The target was a glycosyltransferase from Ligilactobacillus agilis, possibly a single domain of it: MANLLALCPYVAYRNEQLLKDCVLIPYTFMTHLGYDVTVMTAQKEEFTYLDQLPGLKLDIVPTCPLEQWADYLVTYLKDYSKDIDVLFLFGMYGTYYPVVKYFKEHYRGKIILKADANSQWVGELINPSTPPYDYLIKNCDIISCEGSAMQNYLAKKWRRPVELIRNGSLKRDFNL

The starting nanobody, numbered sequentially along its chain, was: EVQLVESGGGLVQAGGSLRLSCVASGILVSKATLAWYRQPPGNERDWVATILLDKTFYADSVKGRFTVSRDNAKNTLYLQMNSLEPEDTATYYCWDRRNNIWGQGTLVTVSS

Modelled complex:
Amino acid sequence: MANLLALCPYVAYRNEQLLKDCVLIPYTFMTHLGYDVTVMTAQKEEFTYLDQLPGLKLDIVPTCPLEQWADYLVTYLKDYSKDIDVLFLFGMYGTYYPVVKYFKEHYRGKIILKADANSQWVGELINPSTPPYDYLIKNCDIISCEGSAMQNYLAKKWRRPVELIRNGSLKRDFNL
Amino acid sequence: EVQLVESGGGLVQAGGSLRLSCVASGILVSKATLAWYRQPPGNERDWVATILLDKTFYADSVKGRFTVSRDNAKNTLYLQMNSLEPEDTATYYCWDRRNNIWGQGTLVTVSS
Repeated sequence: MANLLALCPYVAYRNEQLLKDCVLIPYTFMTHLGYDVTVMTAQKEEFTYLDQLPGLKLDIVPTCPLEQWADYLVTYLKDYSKDIDVLFLFGMYGTYYPVVKYFKEHYRGKIILKADANSQWVGELINPSTPPYDYLIKNCDIISCEGSAMQNYLAKKWRRPVELIRNGSLKRDFNL
Repeated sequence: EVQLVESGGGLVQAGGSLRLSCVASGILVSKATLAWYRQPPGNERDWVATILLDKTFYADSVKGRFTVSRDNAKNTLYLQMNSLEPEDTATYYCWDRRNNIWGQGTLVTVSS
């Protein structure tokens, strides 16, 4: 059985949509592709939709201060006992640099990074020529967003393919 | 069956120190992911510190004053609390993340 681990550590809940994306997209790997799916998040509030998502494994972790998150996430992966066929990263955050580096050194699975493309400013704030973003842009197997206009913009700015992933389905680019 | 029992709480003056203990059964502390949480009177339970593998992680409010450690021979997790402040007054809980098991808590009162 293929294993998916989704990391969504920065969901301080002010945006219910981000929580839905962190949960619903990984859930389609379970329901449509037969993956064993775990979602890791720092969100401590009860998720109002989990009753409707039977079989999803949710792993709640502490909300560490920002300067500790990269070390926590790498340590979390070192402690993770299952193989990871897909590492799913939510958001384009610089703290993912050491996580992606560790994963590529120790796992053979694929990395999907879903950028938040609902806001044009995400593309404007991320400088593709500077660490850690140049590393993340170059070293994630799939980078995705939600809208076709943002897809085109980011693909040009980041000089790589950017995939369009919509709610309810992930149909592309995995050894499935 | 997994069980966690906290002890070592009590009344202490500001600037003082206490060491809390969390004795585990049904799991090995050496292999567990364990955390300390606290619940101030009339407030929600707040994260204090976590030990994961050989790494420790702390809330900003306690960093530099509190230290988490293990004694594998006694199957016990410790929280050393130094430079205590009145804002540290709370019931302190030990938590096993993998089994989602809480202890019953131990009360710490810091007087000004």

All structures and binding outcomes here were computed predictions, not measurements.

## Mutant 1: F57S/W95M

The binder's F57, in CDR2, rested against target D71 and Y72, while W95, in CDR3, only grazed target I60. With F57S/W95M, predicted affinity was far lower, and no reliable binding pose emerged. Losing the F57 ring may have removed important packing, but the two edits were not tested separately.

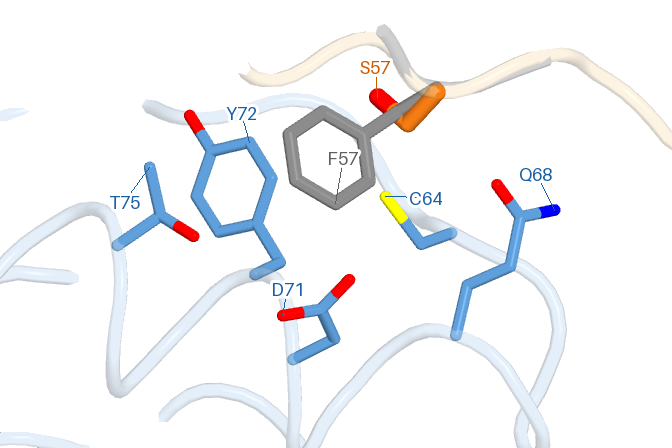
F57S laid onto the parent's pose, with the old side chain gray, the new one orange and target residues, including D71 and Y72, blue. Dashes in these pictures mark polar contacts in a single prediction; some don't hold up in repeat predictions, and the text doesn't count them.

## Mutant 2: T33I/F57W

T33I/F57W enlarged the ring lying on target D71 and Y72 and replaced a CDR1 threonine that brushed target D79. The mutant was predicted to bind far worse and could not be placed with confidence. An oversized ring or a nonpolar group beside the aspartate could have been responsible.

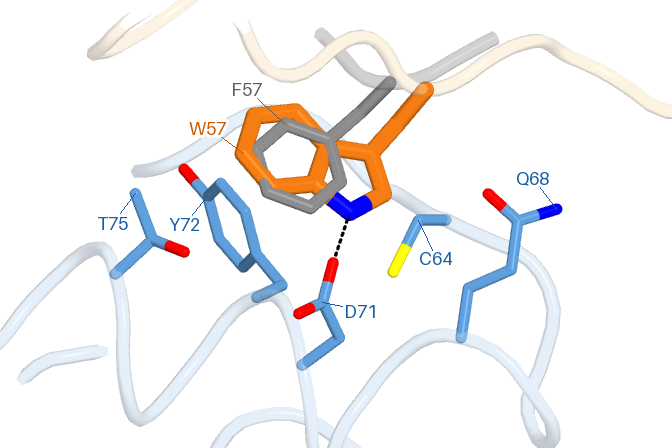
F57W beside target D71, Y72 and T75.

## Mutant 3: L53E/R98K

In the parent, CDR2 residue L53 lay against target T75, K78 and D79, and CDR3 residue R98 formed a salt bridge with that same aspartate. L53E/R98K made the modelled interaction far weaker, leaving no dependable pose. Repulsion between the glutamate and target D79 may have contributed.

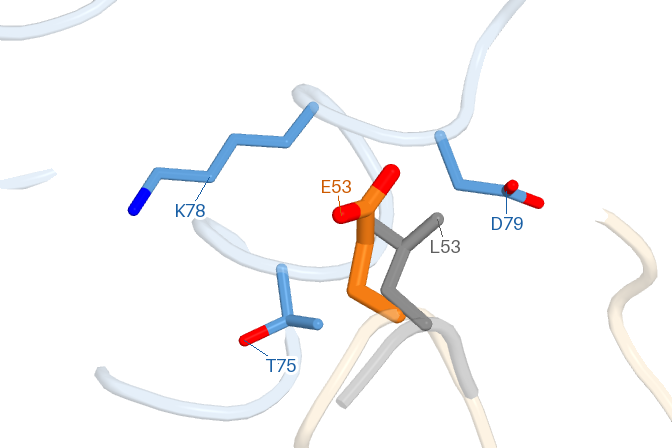
L53E near target T75, K78 and D79.

## Mutant 4: L53N/R97Y

L53N/R97Y put an amide where leucine met target T75, K78 and D79, and removed the CDR3 arginine paired with target D59. The combination was predicted to be strongly deleterious. Its placement was too uncertain to read contacts from, though lost nonpolar packing and lost charge were both plausible causes.

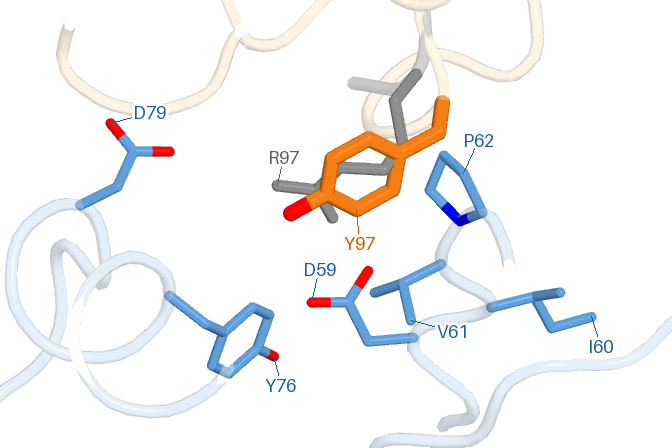
R97Y with target D59, P62 and Y76.

## Mutant 5: L53A

L53A trimmed the leucine touching target T75, K78 and D79 to a methyl group. Predicted affinity was much lower, and no convincing pose was found. Because this edit stood alone, it suggested that the leucine's reach onto the target helix mattered in its own right.

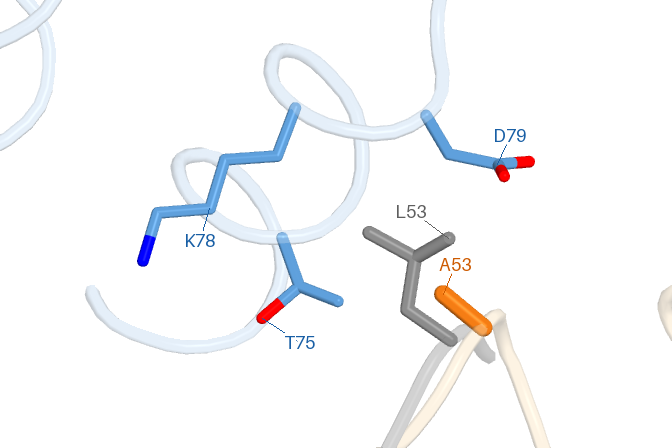
L53A facing target T75, K78 and D79.

## Mutant 6: L53R

L53R offered the leucine's partners, target T75, K78 and D79, a long, positively charged side chain. The modelled interaction got weaker. Arginine kept those contacts and added a hydrogen bond to the backbone of target K78, which perhaps failed to repay the cost of confining a flexible, charged group.

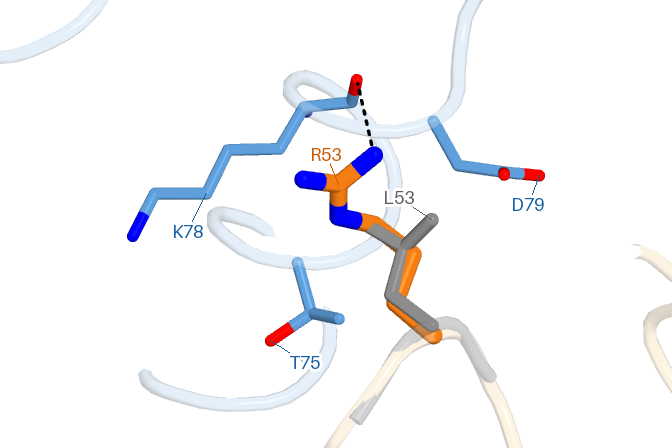
L53R alongside target T75, K78 and D79.

## Mutant 7: L52M

L52M changed the CDR2 leucine nestled among target Y72, T75, Y76 and D79. This mutant was predicted to bind better and became the parent. Methionine kept the same neighbors, while binder T33 gained a hydrogen bond to target D79 and binder F57 reached target T75. The unbranched side chain may have let the surrounding loops settle more closely on the helix.

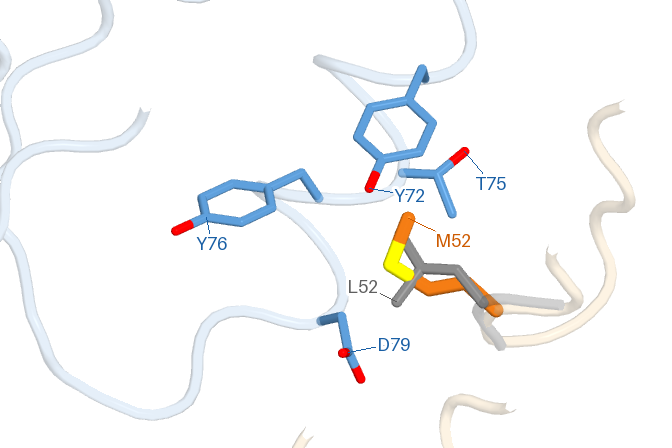
L52M among target Y72, T75, Y76 and D79.

## Mutant 8: L53M

With M52 carried forward, L53M made the same exchange next door, where leucine contacted target T75, K78 and D79. Predicted affinity was lower. Methionine touched the same residues, so the contacts did not explain the loss; this site may have preferred leucine's branched shape.

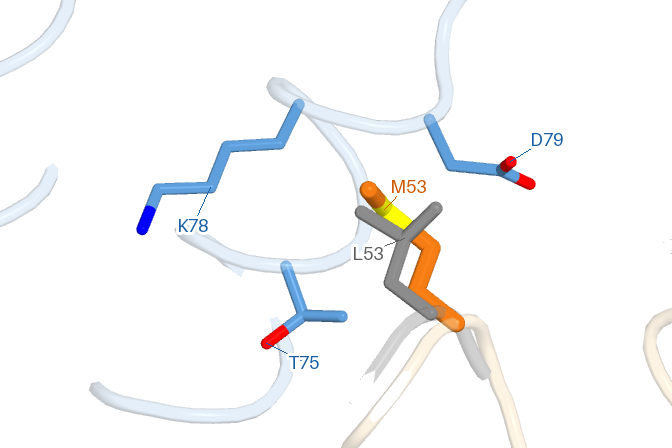
L53M next to target T75, K78 and D79.

## Mutant 9: F57Y

F57Y added a hydroxyl to the ring that sat on target D71, Y72 and T75. The modelled interaction became far weaker. Tyrosine leaned on target Q68, D71 and Y72, and formed hydrogen bonds with target T75 and with both the side chain and backbone of D71. Accommodating the hydroxyl may have cost more in ring packing and lost hydration than those bonds returned.

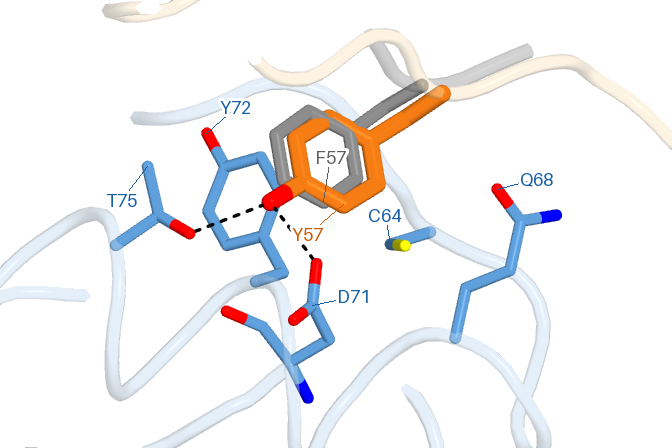
F57Y amid target Q68, D71, Y72 and T75.

## Mutant 10: K55S/R97T

The binder's K55, in CDR2, lay along target D71 and T75 and formed a salt bridge with the former, while binder R97 paired with target D59. K55S/R97T was predicted to bind far worse. Serine scarcely reached target T75, and binder F57 lost its packing there. Binder T97 and W95 now met target P62, and binder W47 met target T63, but these gains apparently could not replace the salt bridges.

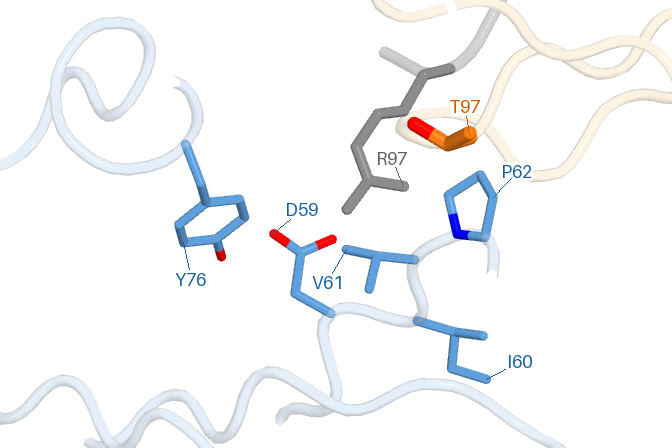
R97T near target D59 and P62.

## Mutant 11: M52F

M52F placed a rigid ring where methionine fitted among target Y72, T75, Y76 and D79. The edit was predicted to be strongly deleterious. Phenylalanine kept those partners, and binder W47, T50 and W95 gained packing around target P62 and T63. However, binder T33 lost its hydrogen bond to target D79, and binder L53 and K55 lost their packing on target K78 and T75, respectively. The ring probably pushed its neighbors off the helix.

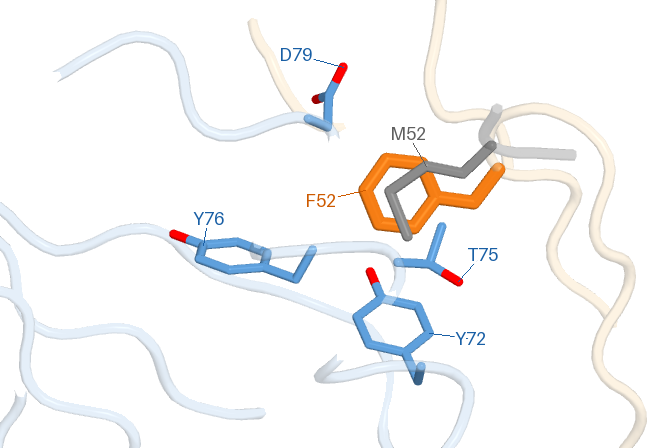
M52F with target Y72, T75, Y76 and D79.

## Mutant 12: K55T/Y58F

K55T/Y58F replaced the lysine that bridged to target D71 and touched T75, along with a CDR2 tyrosine whose backbone hydrogen-bonded to target Q68. Predicted affinity was far lower. The backbone bond survived, whereas threonine only skimmed target T75, pointing to the lysine as the likelier loss.

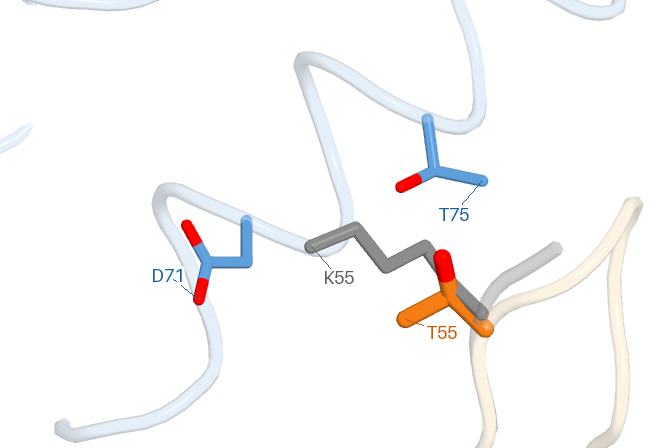
K55T opposite target D71 and T75.

## Mutant 13: Y58F

Y58F alone removed the hydroxyl from the tyrosine bonded to target Q68. It was predicted to be about neutral, and the parent was kept. The hydrogen bond persisted, as expected for one made by the binder's backbone. This implicated K55T in the previous mutant's decline.

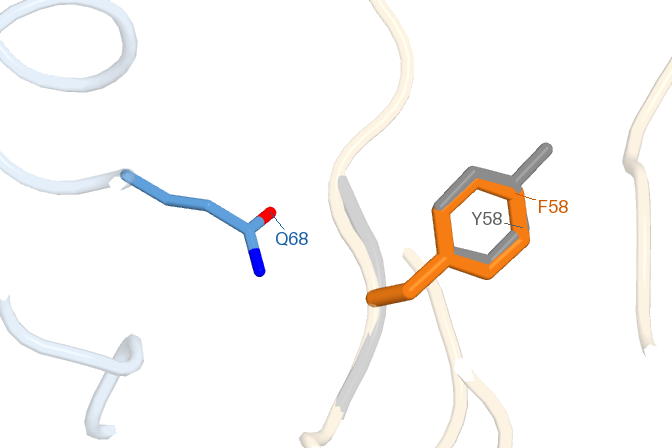
Y58F beside target Q68.

## Mutant 14: K55V/T56N

K55V/T56N altered the lysine on target D71 and T75 and the adjacent threonine, which lightly touched target Q68. The modelled interaction got much weaker. The pose shifted, valine retained only target T75, and asparagine found no steady partner. Losing the salt bridge was again a plausible cause, although T56N could have contributed.

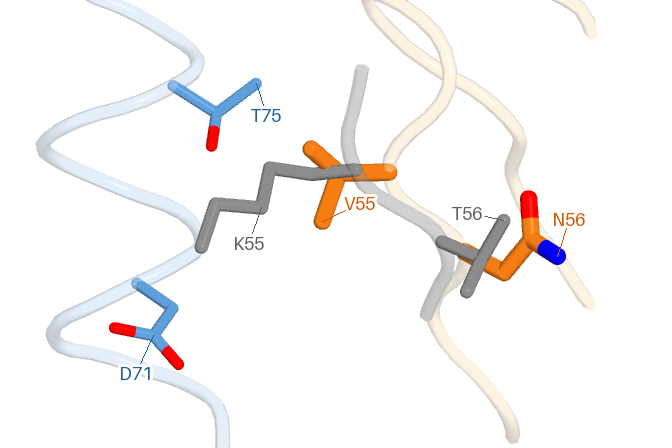
K55V/T56N with target D71 and T75.

## Mutant 15: A59P/R97K

A59P/R97K changed a CDR2 alanine that grazed target P65 and the arginine paired with target D59. Predicted affinity was higher, and both edits passed into the parent. Proline still made only glancing contact and lysine kept the salt bridge, so the contacts offered no clear explanation. Proline may have stiffened the backbone, or lysine may have fitted better, but neither was tested alone.

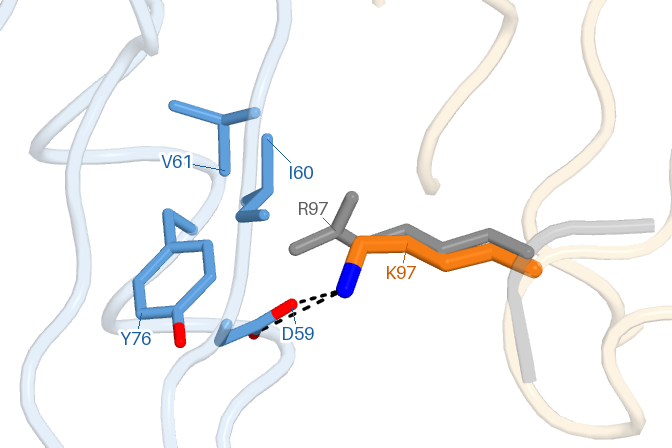
R97K near target D59, I60 and Y76.

## Mutant 16: L53S/Y58Q

L53S/Y58Q exchanged the leucine on target T75, K78 and D79 and the tyrosine whose backbone engaged target Q68. The mutant was predicted to bind worse and was not kept. Glutamine preserved the backbone bond, but serine only brushed target T75 and D79, making lost leucine packing the likelier cause.

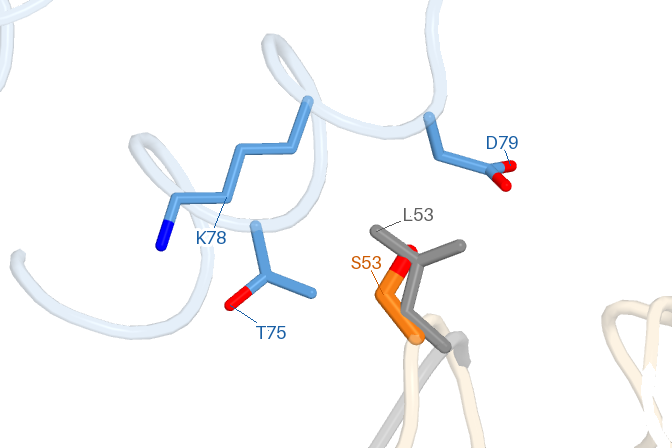
L53S facing target T75, K78 and D79.

## What the predictions favored

The best design, L52M/A59P/R97K, was predicted to bind far better than the starting nanobody, with a confidently modelled interface: EVQLVESGGGLVQAGGSLRLSCVASGILVSKATLAWYRQPPGNERDWVATIMLDKTFYPDSVKGRFTVSRDNAKNTLYLQMNSLEPEDTATYYCWDKRNNIWGQGTLVTVSS

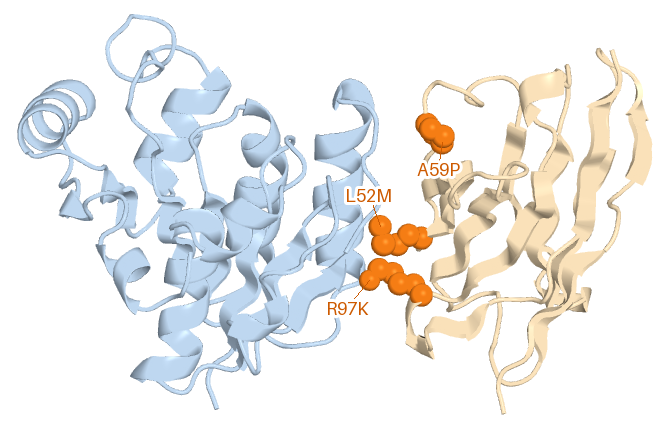
The final complex, with the target pale blue, the binder pale orange and the L52M/A59P/R97K side chains as orange spheres.

The predictions favored close CDR2 packing on the target's helical surface from D71 to D79: flexible methionine at binder position 52, leucine at 53 and phenylalanine at 57. They also favored positive charges facing target acids, with binder K55 on target D71 and binder K97 on target D59.

In the final model, binder T33 hydrogen-bonded to target D79. From the binder's framework, K63 formed a salt bridge with target E67, and W47 rested on target P62 and C64. Binder position 58 bonded through its backbone and tolerated phenylalanine, while proline at 59 was favored as part of a pair with R97K.

The edits to avoid, by these predictions, were a bulky ring at binder position 52, replacement of L53, a hydroxyl on the ring at 57 and short, uncharged residues at 55. Removing the charge at 97 was also suspect, though it was tried only alongside other edits. Side chains that fitted the helix fared better than replacements that merely added hydrogen bonds.